Scientist: The target is a DNA-binding helix-turn-helix protein from Capnocytophaga, possibly just one domain: MKKYTNLEEATEKVDSVLTKIRKLRLAQQLSCEQMGDILGVDTTTYRRIENGQHRLRVETLITIAKALGTTIYSLLEEPNISHTLAEG

The starting binder is a nanobody, numbered sequentially along its chain: QVQLVETGGGLVQAGGSLRLSCAASGRPLSSYNIAWFRQAPGTEREFVALISRSGSTYYADSVKGRFVISRDNDKNMAYLQMNSLKSEDTAIYYCGARYGLNPGLISNLEMYWYWGQGTQVTVSS

The two are predicted to dock like this:
Amino acid sequence: MKKYTNLEEATEKVDSVLTKIRKLRLAQQLSCEQMGDILGVDTTTYRRIENGQHRLRVETLITIAKALGTTIYSLLEEPNISHTLAEG
Amino acid sequence: QVQLVETGGGLVQAGGSLRLSCAASGRPLSSYNIAWFRQAPGTEREFVALISRSGSTYYADSVKGRFVISRDNDKNMAYLQMNSLKSEDTAIYYCGARYGLNPGLISNLEMYWYWGQGTQVTVSS
């Protein structure tokens, strides 16, 4: 079964999700060191995950979403990043 | 891993005041947004108040103007000052900690990584 087009679409979606993750992390002033600590990886490994230079497992994505205070649902939808944090 | 312990609960007359404390150990409280939730018998745990890492505060409508959340990162403590207490404030109060904050998910229990054991507040009429 050949699904090359489907894999390309999934890869582009993952890249979009990683971009949203980085923007959301920065908006909440969470460092790569803090994200690495949450995931149980060093800072360099987290940075590679976020930049798409390391495989993104579903478990890791779930943990990242929770760490950022959001859901996988929000990360997969069209951008909602401008509304990620309202501090009173 | 951070451990949270609530104290300061007790029996109080309606109209009275209590101050709850949430002591953190294992990790600095400064790393977390801190919330208080409460649960009355037969109900779901409900959001009361949150104080962000930067000091911004959020309150449930039912407690606005009566409750004040605060934090003292140097003492690794968060507090909930409860004034003008009513019988409907009777509940077990829990402190919870989360890393990121999306205000639209502030009351979503699944976003909180750590919880204390709770402290009972009973308001008699």

How does it sit?

Colleague: The structures and all effects on binding are computational predictions, not experimental measurements. The binder's CDR3 covers the target's helical I38, K66 and A67 and loop residues G69 and T70. In CDR1, R27 forms a salt bridge with target D37, while CDR2's R53 hydrogen-bonds to the backbone of target Q28.

Scientist: The first trial makes Y99F and L105P in CDR3, where Y99 rests on target I38 and L105 on T70. What happens?

Colleague: The calculation disfavors it, so the start remains the reference, our running best. No reliable pose emerges. Losing the hydroxyl or constraining the loop with proline could be responsible.

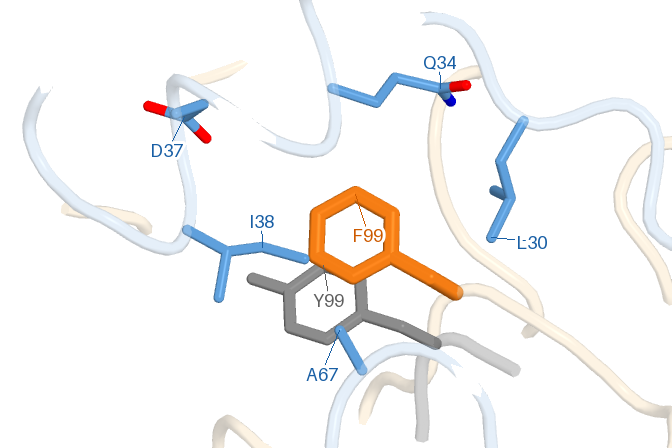
Y99F near target Q34, I38 and A67, with the old side chain gray, the new orange and target residues blue. Only one of the repeated predictions is pictured each time, with dashes for its possible hydrogen bonds; the description keeps to bonds found in a majority of the models.

Scientist: What about R98Q, G100I and N102Y? R98 hydrogen-bonds to target G69's backbone, G100 pairs backbones with A67, and N102 grazes G69 and T70.

Colleague: That is a predicted loss, with no settled placement. A branched side chain may crowd the close backbone approach that glycine allows.

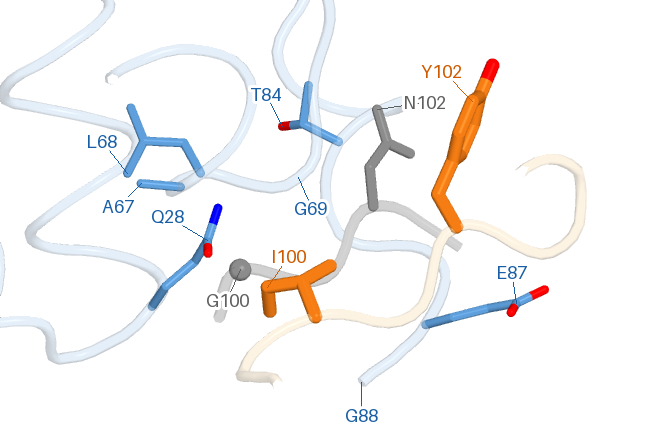
G100I and N102Y near target A67, L68 and G69.

Scientist: And R98M with L109P? R98 has that bond to G69; L109 makes no lasting contact.

Colleague: The calculation disfavors them, and the pose is uncertain. Methionine's side chain cannot donate the hydrogen bond, though the proline might also distort CDR3.

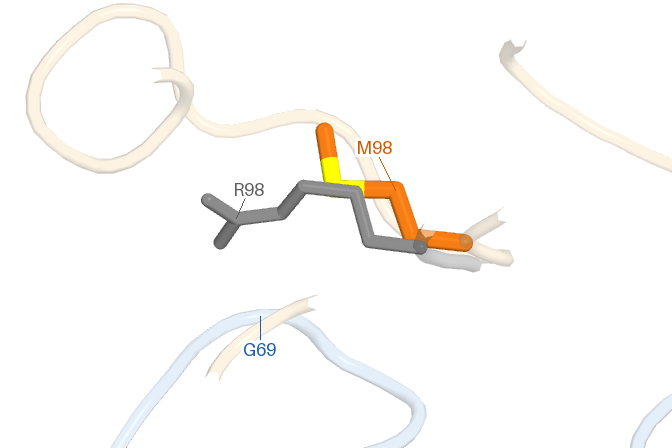
R98M beside target G69.

Scientist: Next come L105K and M111P. Both old residues lie against target T70, and M111 also against G69.

Colleague: The pair brings a predicted loss and no dependable pose. Adding a charge and a rigid ring may disrupt the hydrophobic cover over that target loop.

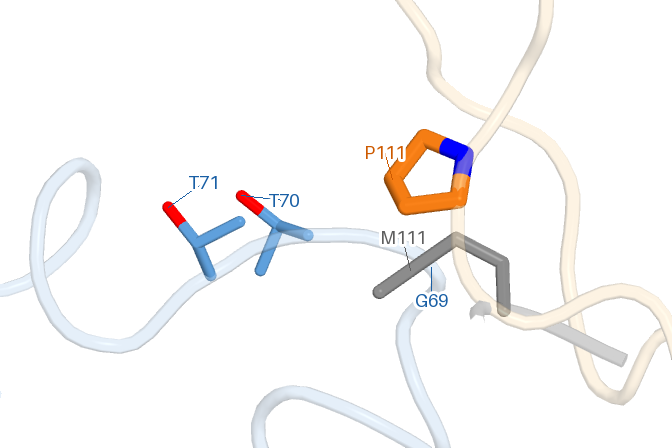
M111P near target G69, T70 and T71.

Scientist: How about S31W and W113F? S31 in CDR1 has no stable contact, while W113 in CDR3 covers target I38, K66 and A67.

Colleague: The calculation favors this, and both edits enter the reference. W31 lies across target E33, Q34 and D37, and F113 keeps the old ring's partners. Binder R53 adds a hydrogen bond to Q29's backbone and E110 a backbone bond to K66, while R98 loses its bond to G69 and M111 leaves T70. Tryptophan's broad face on the helix plausibly helps, but neither edit is tested alone.

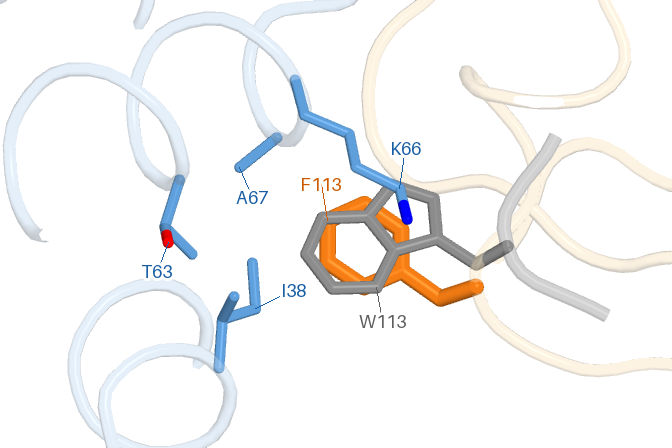
W113F among target I38, T63, K66 and A67.

Scientist: From there, M111S and F113V? M111 touches target G69, and F113 sits on I38, K66 and A67.

Colleague: A large predicted loss. The binder has no convincing placement, perhaps because both replacements are too short to cover those surfaces.

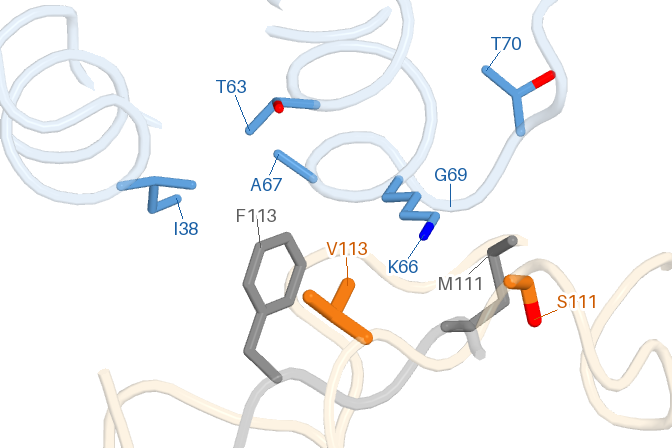
F113V and M111S near target I38, K66, A67 and G69.

Scientist: Suppose W31S goes with R98A. W31 spans target E33, Q34 and D37, and R98 now only brushes G69.

Colleague: Strongly disfavored by the calculation, without a trustworthy pose. That fits a role for the tryptophan, although arginine could be supporting CDR3's shape.

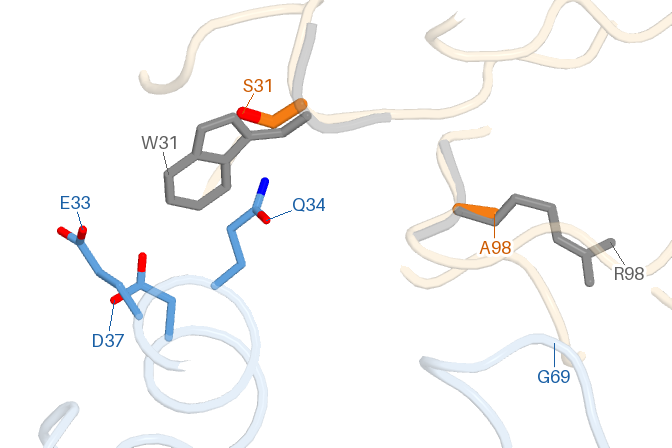
W31S and R98A with target E33, Q34, D37 and G69.

Scientist: What of Y112D and F113M? Y112 skims target K66, and F113 has its patch around I38.

Colleague: The predicted loss is large, and the pose unresolved. Aspartate might seem suited to a nearby lysine, but removing two adjacent rings may cost too much packing.

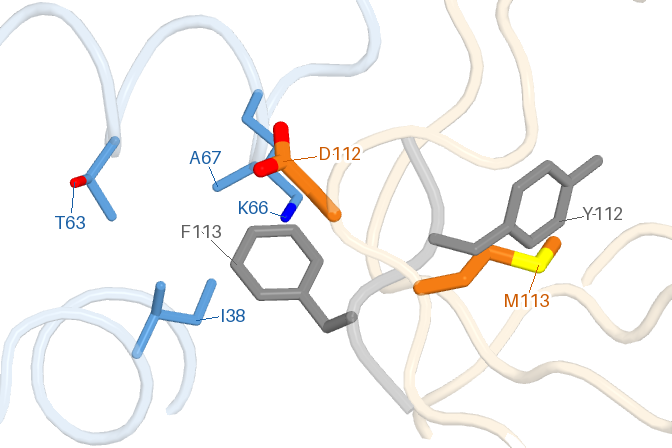
F113M and Y112D, laid onto the earlier design's pose, near target I38, T63, K66 and A67.

Scientist: Now R27E with Y99F. R27 has the salt bridge to target D37, and Y99 contacts I38 and A67.

Colleague: The calculation heavily disfavors them and finds no firm pose. Glutamate would probably repel D37. Y99F has now appeared in two losses, but never alone.

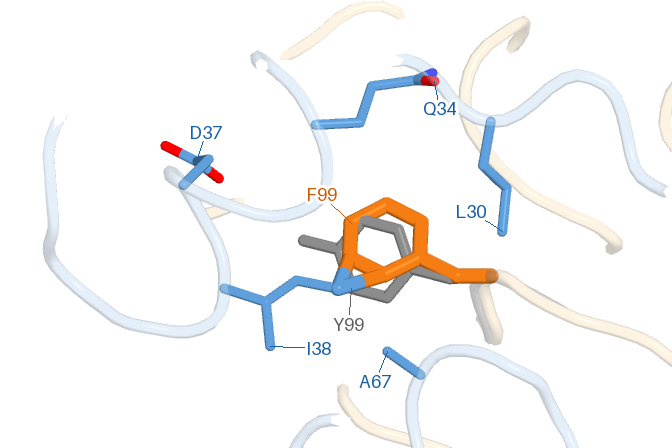
Y99F near target L30, Q34, I38 and A67.

Scientist: And Y99L with N102P? Y99 leans on target I38 and A67, while N102 hardly reaches G69.

Colleague: This is a predicted gain, and becomes the reference. L99 nestles against target L30, Q34, M35 and A67, and P102 rests on G69. Binder F113 also reaches T63, and Y114 meets I38. Branched leucine may fit this largely hydrophobic spot better than a flat ring, though proline could share the credit.

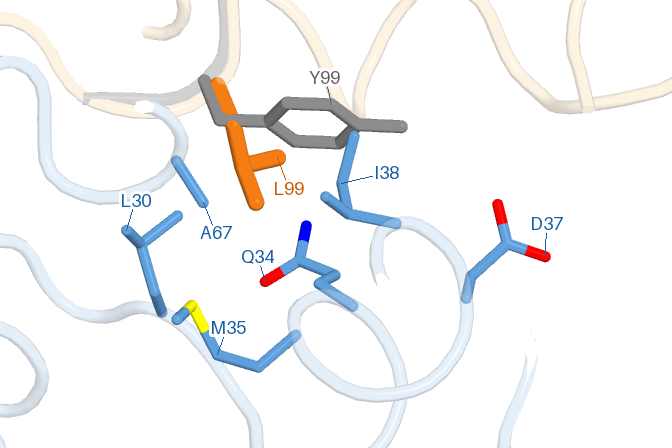
Y99L among target L30, Q34, M35, I38 and A67.

Scientist: Then R27W, Y32S and Y114Q? R27 pairs with target D37, Y32 grazes it, and Y114 lies on I38.

Colleague: A large loss is predicted, with no credible pose. The salt bridge and both tyrosine rings go together, so their costs cannot be separated.

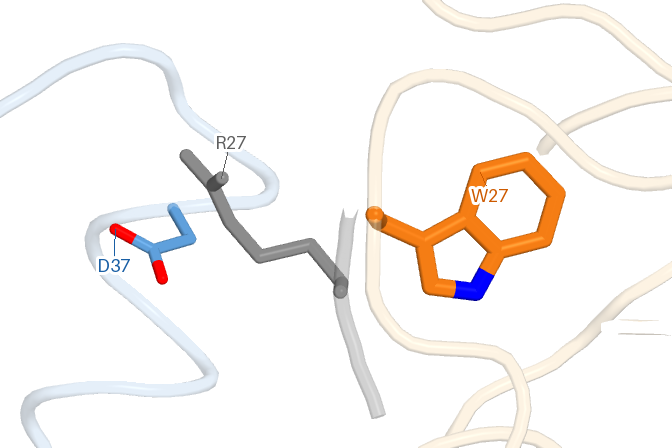
R27W beside target D37.

Scientist: Consider R27N, W31N and L101G. R27 pairs with target D37, W31 covers E33, Q34 and D37, and L101's backbone bonds to Q28.

Colleague: The calculation strongly disfavors them. N27 hydrogen-bonds to D37, N31 to Q34, and G101 keeps the backbone bond. Among other shifts, binder R53 loses Q29 and L99 leaves M35. Small neutral groups apparently cannot replace the charge and bulk removed.

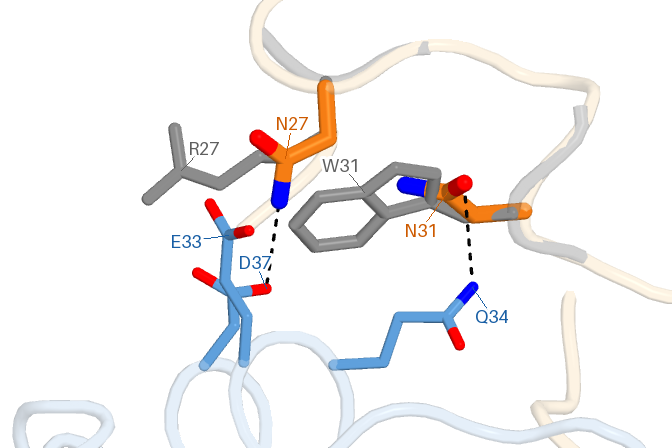
W31N and R27N with target E33, Q34 and D37.

Scientist: What do Y32F and G100E do? Y32 is at the edge of target D37, and G100 has its backbone bond to A67.

Colleague: They give a large predicted loss. F32 still just brushes D37. E100 presses on L68 and G69 without the A67 bond, while binder L99 loses M35 and A67, and P102 loses G69. Despite new contacts elsewhere, the added side chain seems to push CDR3 out of place.

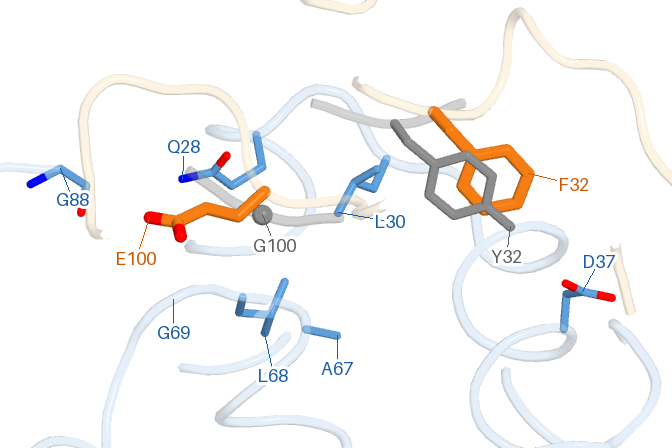
G100E and Y32F near target D37, A67, L68 and G69.

Scientist: How do P102I, S107D and L109E fare? P102 sits on target G69; the other two have no persistent contact.

Colleague: Favored by the calculation, so the reference takes all three. I102 covers G69 and T70, and binder L105 touches T70 as it did initially. Isoleucine's greater reach may help. D107 and E109 make no steady contact, leaving any contribution from them unexplained.

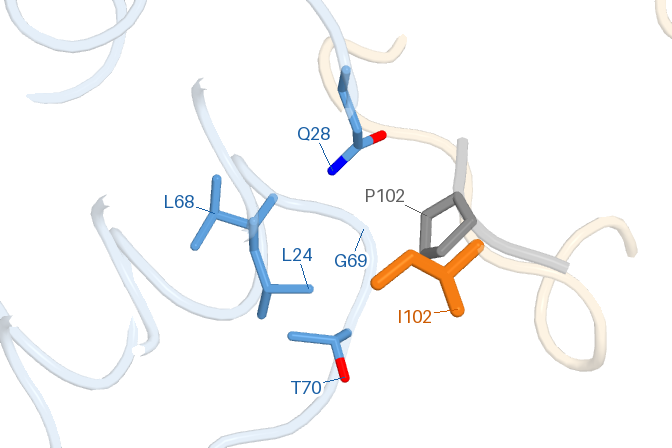
P102I near target L68, G69 and T70.

Scientist: What about R53N and F113E? R53 bonds to the backbones of target Q28 and Q29, and F113 covers I38, T63, K66 and A67.

Colleague: The result is a steep predicted loss. N53 has no steady partner, and E113 keeps only I38. Binder M111 gains K66 and T70, but L99 loses A67. Asparagine is probably too short, and a carboxylate poorly suited to that mostly nonpolar patch.

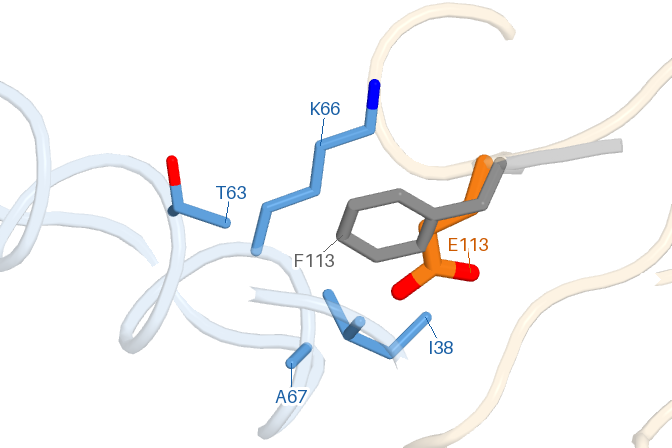
F113E among target I38, T63, K66 and A67.

Scientist: And R53Q with G100M, where R53 holds target Q28 and Q29, and G100 bonds to A67?

Colleague: Another large predicted loss, with no clear pose, so the reference stands. Glutamine lacks arginine's reach, and methionine may crowd position 100, as isoleucine and glutamate seem to.

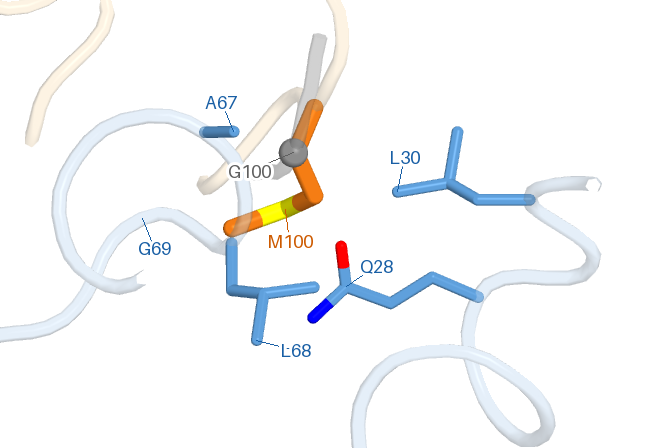
G100M near target Q28, A67, L68 and G69.

Scientist: Which design is best overall?

Colleague: The one carrying S31W, Y99L, N102I, S107D, L109E and W113F. It shows a large predicted gain over the start, with a confidently modelled interface: QVQLVETGGGLVQAGGSLRLSCAASGRPLSWYNIAWFRQAPGTEREFVALISRSGSTYYADSVKGRFVISRDNDKNMAYLQMNSLKSEDTAIYYCGARLGLIPGLIDNEEMYFYWGQGTQVTVSS

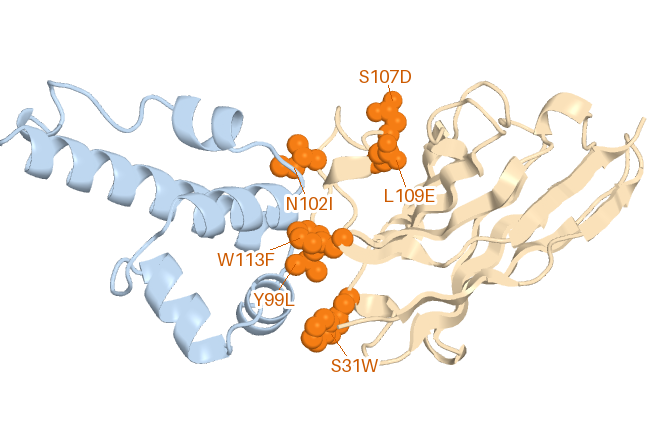
The final complex, target pale blue and binder pale orange, with side chains that differ from the start as orange spheres.

Scientist: So what does this target want from a binder?

Colleague: The predictions favor a hydrophobic CDR3 that approaches closely. Binder L99 fits against target L30, Q34, M35, I38 and A67. Aromatic F113 covers I38, T63, K66 and A67, with Y114 also on I38, while I102, L105 and M111 cover the G69–T70 loop. Glycine at 100 leaves room for the backbone bond to A67, flanked by backbone bonds from binder L101 to Q28 and E110 to K66.

Outside CDR3, they favor positive R27 opposite target D37, a broad ring at 31 along the helix, and long R53 reaching the Q28 and Q29 backbones. They argue against replacing either arginine, adding bulk at 100, shrinking 31, or putting a nonaromatic residue at 113. Every trial combines edits, so each single-position preference remains an inference.